# An antibody Fv against the exodeoxyribonuclease 7 small subunit

The target is the bacterial exodeoxyribonuclease 7 small subunit: MVDQSVGTLSFEAALKELEAIVARLEQGQVDLEDSIALYERGQALKAHCEAKLKAAEGRLEKIVQNGSKISVEPAEIV

The starting Fv, numbered sequentially along each chain: VH: QVQLQESGPGLVKPSQTLSLTCTVSAYSINSGPNLNWIRQHPGKGLEWIGYINFRGYTSYNPSLKSRVTISRDTSKNQFSLKLSSVTAADTAVYYCARLNIIYLDMSWGQGTTLTVSS VL: DIQMTQSPSSLSASVGDRVTITCRASQNIYIALAWYQQKPGKVPKPLIYSASTLQSGVPSRFSGSGSGTDFTLTISSLQPEDVATYFCHQTFSSPHTFGAGTKLELK

In silico complex, binder last:
Amino acid sequence: MVDQSVGTLSFEAALKELEAIVARLEQGQVDLEDSIALYERGQALKAHCEAKLKAAEGRLEKIVQNGSKISVEPAEIV
Amino acid sequence: QVQLQESGPGLVKPSQTLSLTCTVSAYSINSGPNLNWIRQHPGKGLEWIGYINFRGYTSYNPSLKSRVTISRDTSKNQFSLKLSSVTAADTAVYYCARLNIIYLDMSWGQGTTLTVSS
Amino acid sequence: DIQMTQSPSSLSASVGDRVTITCRASQNIYIALAWYQQKPGKVPKPLIYSASTLQSGVPSRFSGSGSGTDFTLTISSLQPEDVATYFCHQTFSSPHTFGAGTKLELK
């Protein structure tokens, strides 16, 4: 079995997979139980993408809060 | 490793019903994959026949839908293809295959040749 | 139905050549595209799924790229054992459809 954990995906890879899952759900050719499995994966991908965006926003906010001085407080890299 | 093995009669007469069975090992057919039948005509490309999922929902190629039934027997971990009113045009190698609905990767059986001849 | 148009239908190349095979879908299939290798008398062997993910056990000289409608299978340095017919396959929507195949031969 190949199981790609969402947490290991890059933002771009996660977004591409999420877009594909949403499109498959929207076309209506997937029955209810398969749709639930796809929806759950999609929710995990969405949360992953949001976390990466929030981390990027936090780094930008620290730069802006330091005003005109160049001072970087990098977030813990995971 | 998931293994799939087709079995069937090898030879069928015109107008009869073709019946094939796929036995799945190392994986329960109740655990979520789409179980497909695919065929390959002599010297030609591949044609998707249809699938059945773990709840018994089926989807068939419209070109074959009026003649096709895919079913499952969960107690034997098997799924089956019936194709009615066969002609020489149905002569092909028939494959069963498992499609993961999340990643869309496919595991294929070995294939079984079916000949429609008088 | 989604048509899958494969090109070229056949090609000859020398050992060590970079080989490129393309597949075009008649409508957006996102990344729901797989590539298979088939040798005479054998079952199709999966190479790539989800457009670009290499199947376990497949040599790294194989790669896939593309999304949407245009997809490419690349063999970076052709080997004698790569002589086969190659098919693309979409599973985005039913009926699932295959390309007509590309027959790859050695010069």
């Amino acid at each position: 079995m190949v199981d790609q954990s969402v947490g290991t995906l890059s933002f771009e890879a996660a977004l591409k997979e999420l877009e594909a899952i949403v499109a498959r759900l929207e076309q209506g050719q997937v029955d209810l139980e398969d749709s639930i499995a796809l929806y759950e994966r999609g929710q995990a991908l969405k949360a992953h993408c949001e976390a990466k965006l929030k981390a990027a926003e936090g780094r930008l906010e620290k730069i802006v809060q330091n005003g005109s001085k160049i001072s970087v407080e990098p977030a813990e890299i995971v | 490793q998931v293994q799939l093995q087709e079995s069937g009669p090898g030879l069928v007469k015109p107008s009869q019903t073709l019946s094939l069975t796929c036995t799945v090992s190392a994986y329960s057919i109740n655990s979520g994959p789409n179980l497909n039948w695919i065929r390959q005509h002599p010297g030609k490309g591949l044609e998707w026949i249809g699938y059945i999922n773990f709840r018994g929902y089926t989807s068939y190629n419209p070109s074959l839908k009026s003649r096709v039934t895919i079913s499952r027997d969960t107690s034997k971990n098997q799924f089956s293809l019936k194709l009615s009113s066969v002609t020489a045009a149905d002569t092909a190698v028939y494959y069963c295959a498992r499609l993961n609905i999340i990643y869309l990767d496919m595991s294929w059986g070995q294939g079984t040749t079916l000949t429609v001849s008088s | 139905d989604i048509q899958m148009t494969q090109s070229p239908s056949s090609l000859s190349a020398s050992v060590g050549d970079r080989v490129t095979i393309t597949c075009r879908a008649s409508q957006n299939i996102y990344i729901a595209l797989a590539w298979y290798q088939q040798k005479p008398g054998k079952v199709p062997k999966p190479l790539i799924y989800s457009a670009s993910t290499l199947q376990s056990g497949v040599p790294s000289r194989f790669s896939g790229s593309g999304s949407g409608t245009d997809f490419t299978l690349t063999i970076s340095s052709l080997q004698p054992e790569d002589v086969a017919t190659y098919f693309c396959h979409q599973t985005f929507s039913s009926p699932h459809t295959f390309g007509a195949g590309t027959k790859l031969e050695l010069k």

Nothing here was measured experimentally; all structures and binding effects are computational predictions.

## Round 1: light-chain Ser94Tyr

Changing light-chain serine 94 to tyrosine raises predicted affinity. This CDR-L3 residue keeps its backbone hydrogen bond to target Gln29, and the new ring rests against that glutamine, probably burying more surface. Elsewhere, heavy-chain Asn34 and Tyr51 gain hydrogen bonds to target Asp34 and Asp31, respectively. The variant becomes the parent sequence.

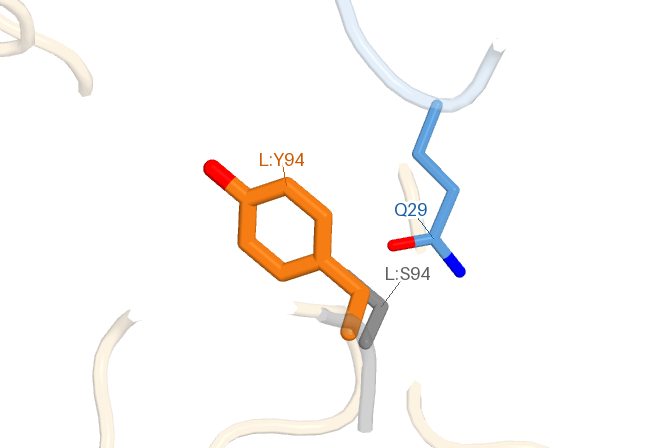
Light-chain serine 94 to tyrosine beside target Gln29, with the old side chain gray, the new one orange and target residues blue. Only one of the repeated predictions is pictured each time, with dashes for its possible hydrogen bonds; the text counts only contacts that most of the models share.

## Round 2: light-chain Tyr94Gly

Light-chain tyrosine 94 to glycine is predicted to weaken binding greatly. Glycine only grazes target Gln29, and the backbone hydrogen bonds from position 94 to Gln29 and from light-chain Phe92 to target Gln27 vanish. A more flexible loop may explain their loss. Tyrosine stays.

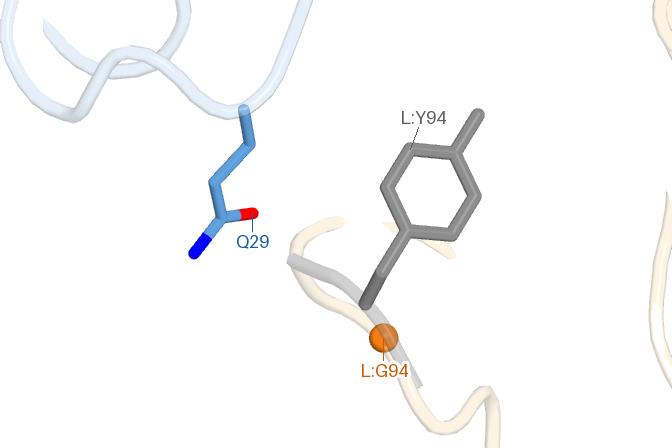
Light-chain tyrosine 94 to glycine beside target Gln29.

## Round 3: heavy-chain Leu104Gln; light-chain Ile31Thr, Gln55Asp, Tyr94Ser

Heavy-chain leucine 104 to glutamine accompanies light-chain isoleucine 31 to threonine, glutamine 55 to aspartate and tyrosine 94 to serine. Predicted affinity falls sharply, and no reliable complex emerges. The parent's leucine covers target Arg24, its isoleucine Lys16 and Glu17, and its tyrosine Gln29. Making all of these more polar plausibly costs too much packing. The parent sequence stands.

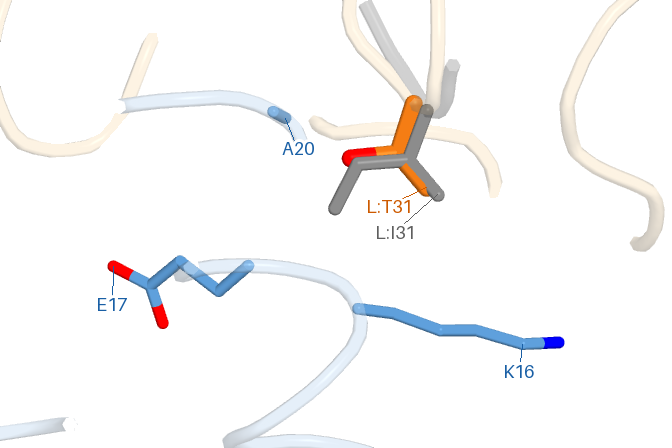
Light-chain isoleucine 31 to threonine, overlaid on the parent's pose, with target Lys16, Glu17 and Ala20.

## Round 4: heavy-chain Arg55Asn; light-chain Gln55Asp

With heavy-chain arginine 55 to asparagine and light-chain glutamine 55 to aspartate, the Fv is more likely to bind, by the model. The CDR-H2 asparagine still lies against target Glu33 but gives up arginine's salt bridge, while nearby heavy-chain Asn53 gains a hydrogen bond to target Asp34. The light-chain position skims target Met1 before and after. Neither substitution is isolated, and both are carried forward.

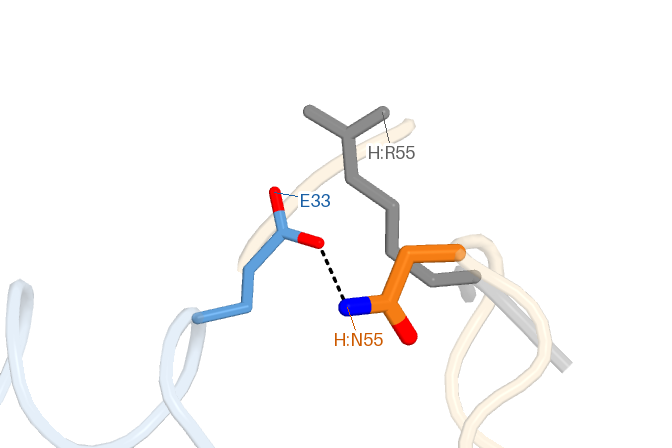
Heavy-chain arginine 55 to asparagine beside target Glu33.

## Round 5: heavy-chain Gly32Asn; light-chain Tyr30Asn, Thr53Ser, Tyr94Ala

Heavy-chain glycine 32 to asparagine, with light-chain tyrosine 30 to asparagine, threonine 53 to serine and tyrosine 94 to alanine, is predicted to be very harmful. The model cannot place this Fv with certainty. Losing the rings that cover target Ala20, Ala23 and Gln29 is a plausible cause, though the other substitutions may contribute. None is kept.

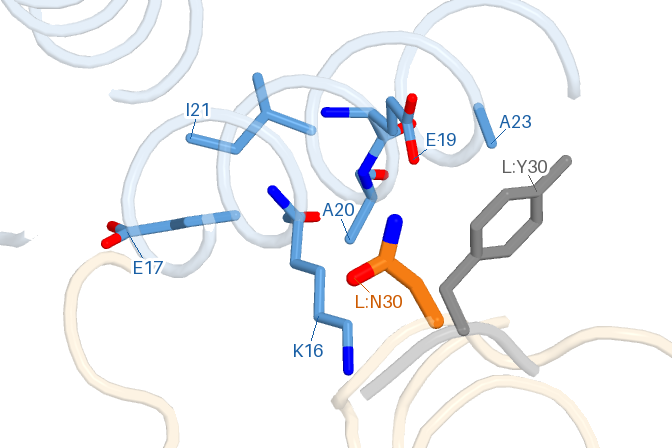
Light-chain tyrosine 30 to asparagine, overlaid on the parent's pose, near target Glu19, Ala20 and Ala23.

## Round 6: heavy-chain Ile29Lys, Pro33Ile, Leu35Trp; light-chain Ala32Asp

Heavy-chain isoleucine 29 to lysine, proline 33 to isoleucine and leucine 35 to tryptophan join light-chain alanine 32 to aspartate. The set is predicted to boost binding. Where alanine made no lasting contact, the CDR-L1 aspartate forms a salt bridge with target Arg24. Light-chain Ser93 gains hydrogen bonds to target Gln27 and Gln29, while heavy-chain Tyr51 loses its bond to target Asp31.

Charge pairing is an attractive explanation, but the CDR-H1 substitutions, which make no lasting contact themselves, could act through loop shape. All four enter the parent sequence.

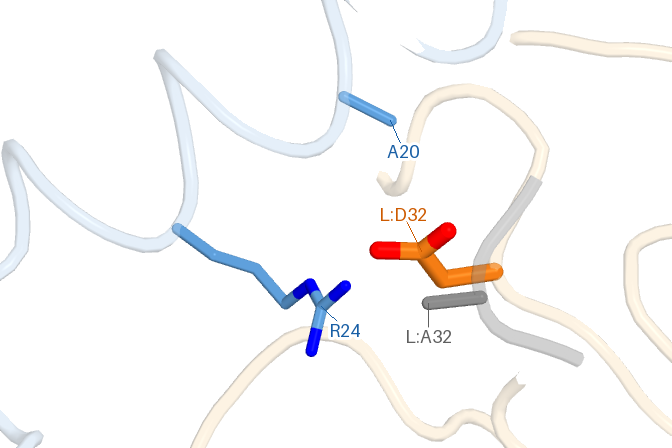
Light-chain alanine 32 to aspartate with target Ala20 and Arg24.

## Round 7: heavy-chain Leu104Thr

Heavy-chain leucine 104 to threonine is predicted to diminish binding. In CDR-H3, leucine leans on target Arg24, which the shorter threonine hardly reaches. Arginine has a hydrocarbon stem beneath its charged tip, so it likely benefits from nonpolar cover. Leucine is retained.

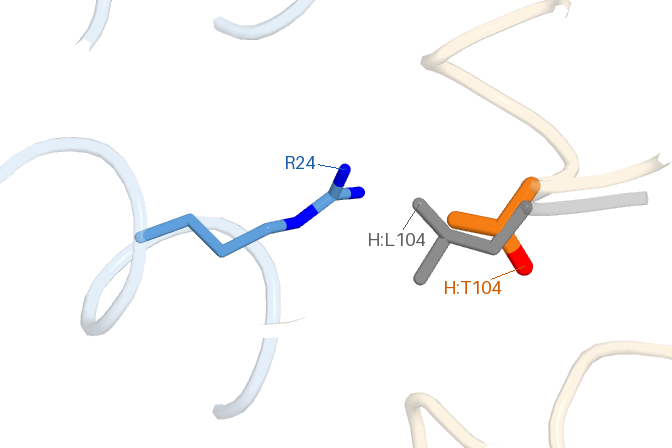
Heavy-chain leucine 104 to threonine beside target Arg24.

## Round 8: light-chain Tyr30Trp, Tyr49Val

Light-chain tyrosine 30 to tryptophan and tyrosine 49 to valine are together predicted to be harmless, with no clear gain. Tryptophan covers target Glu19, Ala20 and Ala23 just as tyrosine does, suggesting that this helix face accepts either ring. The framework valine picks up a contact with target Val2. The parent sequence is unchanged.

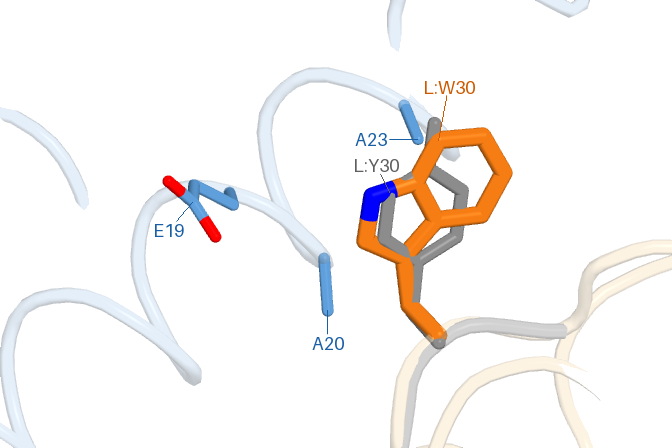
Light-chain tyrosine 30 to tryptophan with target Glu19, Ala20 and Ala23.

## Round 9: heavy-chain Asn55Lys; light-chain Ile31Gln, Tyr49Asn, Ser56Val

Heavy-chain asparagine 55 to lysine comes with light-chain isoleucine 31 to glutamine, tyrosine 49 to asparagine and serine 56 to valine. Predicted affinity falls. The Fv docks differently, with lysine pairing with target Glu40 instead of lying against Glu33. Glutamine loses isoleucine's contact with target Lys16 and Glu17, and the other two positions remain unengaged. The new salt bridge apparently cannot compensate, and the set is dropped.

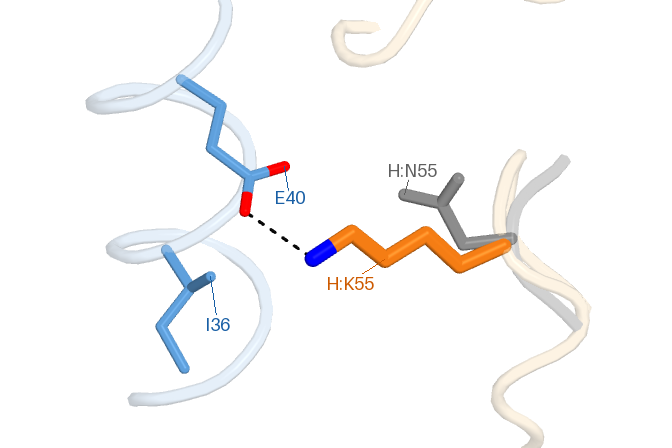
Heavy-chain asparagine 55 to lysine near target Ile36 and Glu40, with the parent overlaid on the new pose.

## Round 10: heavy-chain Tyr103Gln; light-chain Phe92Asp

Combining heavy-chain tyrosine 103 to glutamine with light-chain phenylalanine 92 to aspartate makes the Fv far less likely to bind, by the model. In a changed pose, aspartate hydrogen-bonds to target Gln27 but lacks the ring that spanned Ala23, Arg24 and Gln27. The parent's Tyr103 only brushes target Arg41, so the phenylalanine seems the greater loss. Neither is adopted.

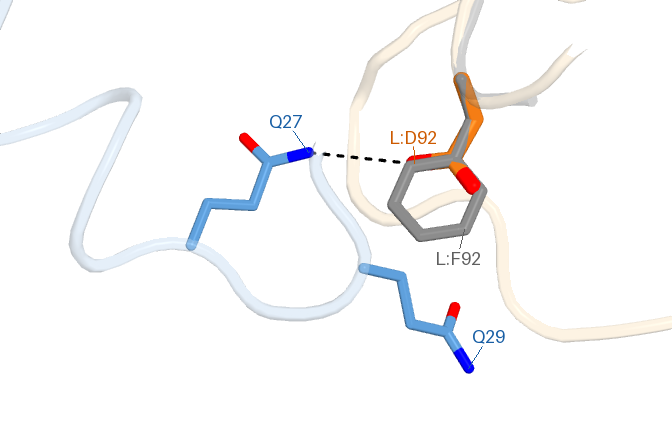
Light-chain phenylalanine 92 to aspartate near target Gln27 and Gln29, with the parent overlaid on the new pose.

## Round 11: heavy-chain Ile101Leu

Heavy-chain isoleucine 101 to leucine leaves predicted affinity about level. The CDR-H3 backbone still hydrogen-bonds to target Arg24, and the side chain still meets Asp34, though no longer Leu38. Similar size and hydrophobicity probably make the exchange tolerable. Isoleucine remains.

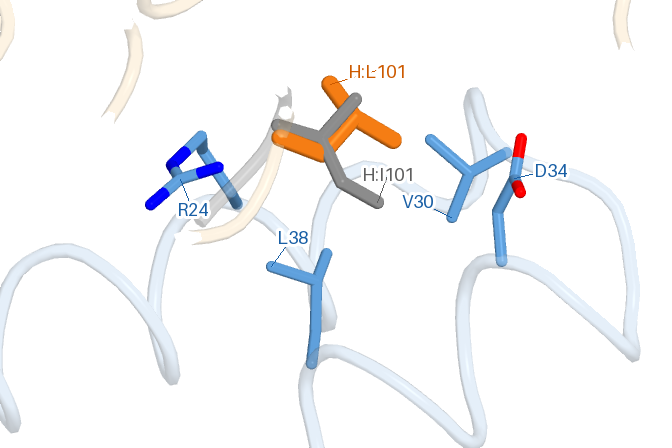
Heavy-chain isoleucine 101 to leucine among target Arg24, Val30, Asp34 and Leu38.

## Round 12: heavy-chain Asn34Arg, Tyr103Gln; light-chain Asp32Tyr, Ser93Trp

Heavy-chain asparagine 34 to arginine and tyrosine 103 to glutamine accompany light-chain aspartate 32 to tyrosine and serine 93 to tryptophan. Predicted affinity drops steeply, and the docking is uncertain. Bulky side chains replace the small polar partners of target Asp34, Arg24, Gln27 and Gln29, so crowding and lost polar bonds may both matter. The parent sequence stands.

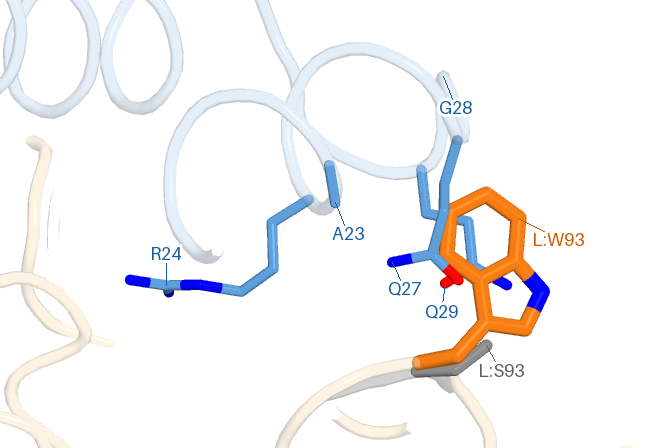
Light-chain serine 93 to tryptophan, overlaid on the parent's pose, near target Arg24, Gln27 and Gln29.

## Round 13: heavy-chain Asn53Arg, Asn55His

Heavy-chain asparagine 53 to arginine and asparagine 55 to histidine are predicted to weaken binding severely. The Fv adopts another pose, where arginine forms a salt bridge with target Asp34 and contacts Glu33 and Ala37. Gone are Asn53's hydrogen bond to target Asp31 and Asn55's contact with Glu33. This acidic patch seems to suit short amides better, and both asparagines stay.

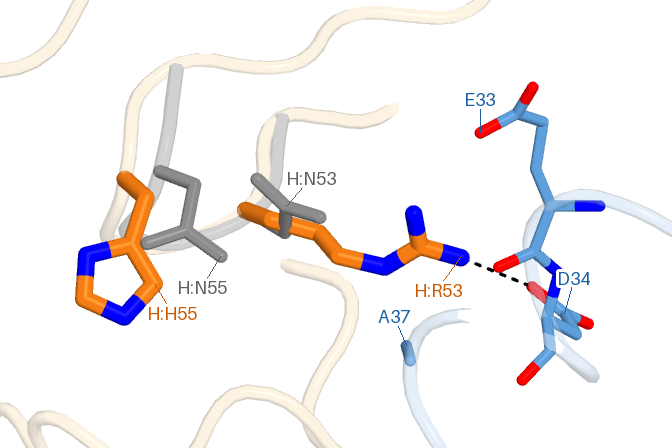
Heavy-chain asparagine 53 to arginine and asparagine 55 to histidine near target Glu33, Asp34 and Ala37, with the parent overlaid on the new pose.

## Round 14: heavy-chain Ser31Phe

Heavy-chain serine 31 to phenylalanine is predicted to be highly harmful. The CDR-H1 serine just reaches target Ala37; phenylalanine presses against Ala37 and Arg41, but with the Fv docked differently. The original arrangement may lack room for a ring. Serine is retained.

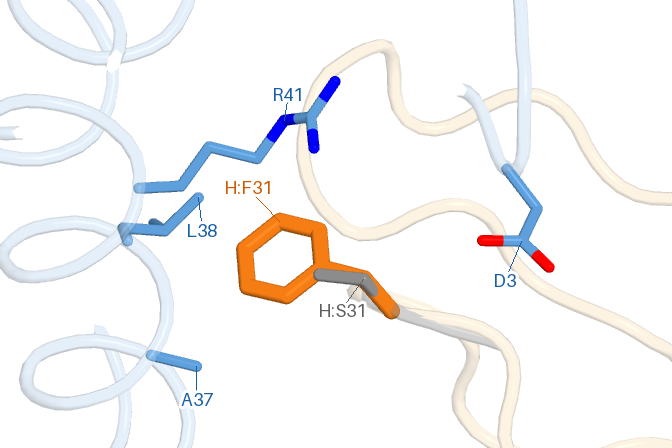
Heavy-chain serine 31 to phenylalanine near target Ala37, Leu38 and Arg41, with the parent overlaid on the new pose.

## Round 15: heavy-chain Lys29Ile, Asn34Ser; light-chain Thr91Ala, Phe92His

Heavy-chain lysine 29 to isoleucine and asparagine 34 to serine join light-chain threonine 91 to alanine and phenylalanine 92 to histidine. By the model, binding becomes much less likely. Serine loses the hydrogen bond to target Asp34, and histidine retains Gln27 but not Ala23 or Arg24. The pose slips, and heavy-chain Asn53 and Tyr57 release target Asp31. New contacts elsewhere apparently fail to compensate, and nothing is kept.

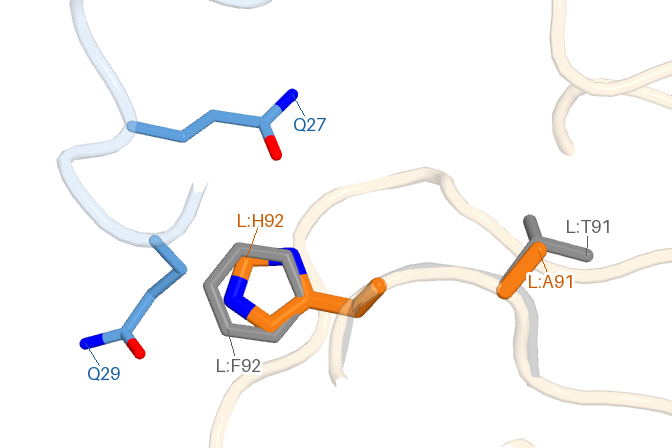
Light-chain phenylalanine 92 to histidine and threonine 91 to alanine near target Gln27 and Gln29, with the parent overlaid on the new pose.

## Round 16: heavy-chain Ile101Asn, Tyr103Gln; light-chain Tyr30Asn, Asp32Met

Heavy-chain isoleucine 101 to asparagine and tyrosine 103 to glutamine, with light-chain tyrosine 30 to asparagine and aspartate 32 to methionine, are predicted to diminish binding greatly. Asn101 trades packing for hydrogen bonds to target Arg24 and Asp34. Asn30 leaves the target helix uncovered, and neutral methionine cannot preserve the Arg24 salt bridge. The added bonds seem a poor exchange, and the parent sequence holds.

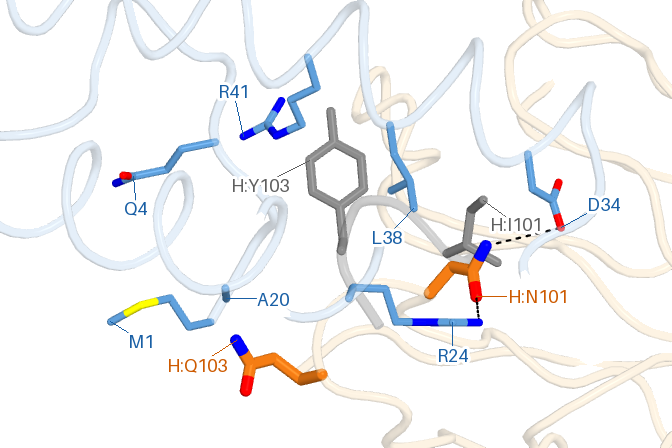
Heavy-chain isoleucine 101 to asparagine and tyrosine 103 to glutamine near target Arg24, Asp34, Leu38 and Arg41.

## Round 17: light-chain Asp32Ser, Ser93Pro

With light-chain aspartate 32 to serine and serine 93 to proline, predicted affinity falls sharply. Ser32 forfeits the salt bridge to target Arg24. Proline touches target Gln27 but cannot donate hydrogen bonds to it or Gln29, and light-chain Phe92 loses its backbone bond to Gln27. Either substitution could be responsible, and neither is kept.

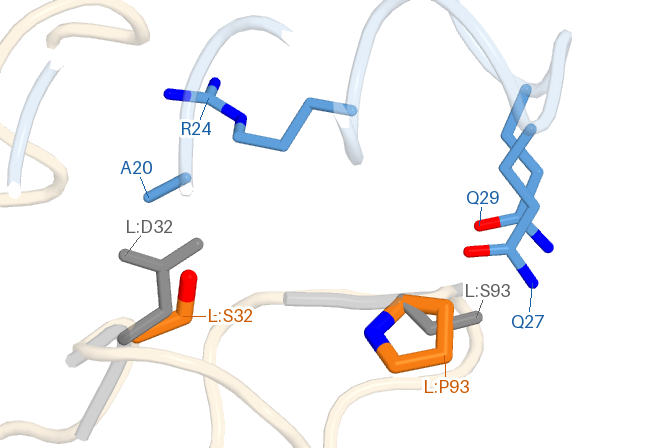
Light-chain serine 93 to proline and aspartate 32 to serine near target Arg24, Gln27 and Gln29.

## What the target wants from a binder

The best design carries the substitutions of rounds 1, 4 and 6. Its modelled interface is confident, and its predicted affinity is far above that of the starting Fv.

Its sequence is: VH: QVQLQESGPGLVKPSQTLSLTCTVSAYSKNSGINWNWIRQHPGKGLEWIGYINFNGYTSYNPSLKSRVTISRDTSKNQFSLKLSSVTAADTAVYYCARLNIIYLDMSWGQGTTLTVSS VL: DIQMTQSPSSLSASVGDRVTITCRASQNIYIDLAWYQQKPGKVPKPLIYSASTLDSGVPSRFSGSGSGTDFTLTISSLQPEDVATYFCHQTFSYPHTFGAGTKLELK

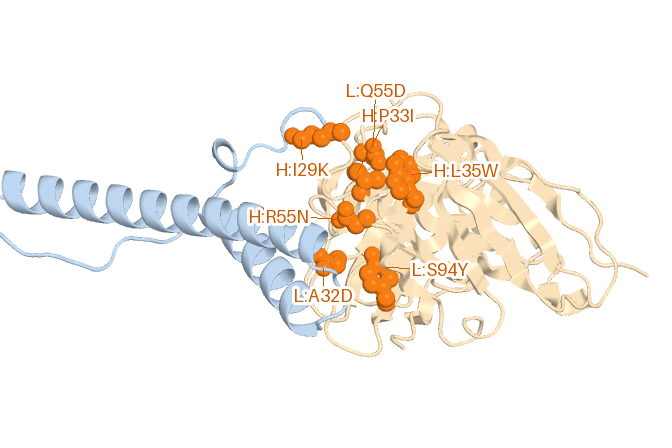
The final complex, with the target pale blue, the Fv pale orange and side chains that differ from the start as orange spheres.

Around target Arg24, the predictions favor an acid at light-chain 32, with nonpolar cover from light-chain Phe92 and heavy-chain Leu104. Heavy-chain 101 adds a backbone hydrogen bond and accepts isoleucine or leucine, while heavy-chain Ile102 meets target Ala37, Leu38 and Arg41.

Along the helix from target Lys16 to Ala23, they favor an aromatic ring at light-chain 30 and isoleucine at light-chain 31. At target Gln27 and Gln29, light-chain Ser93 supplies hydrogen bonds and Tyr94 adds packing. The acidic patch of target Asp31, Glu33 and Asp34 is best served by neutral asparagines at heavy-chain 34, 53 and 55, with heavy-chain Tyr57 against Asp31.

The predictions disfavor glycine at light-chain 94, threonine at heavy-chain 104 and phenylalanine at heavy-chain 31. On the weaker evidence of combined substitutions, they also argue against making the packing residues polar, placing proline at light-chain 93, or offering long basic side chains to the acidic patch.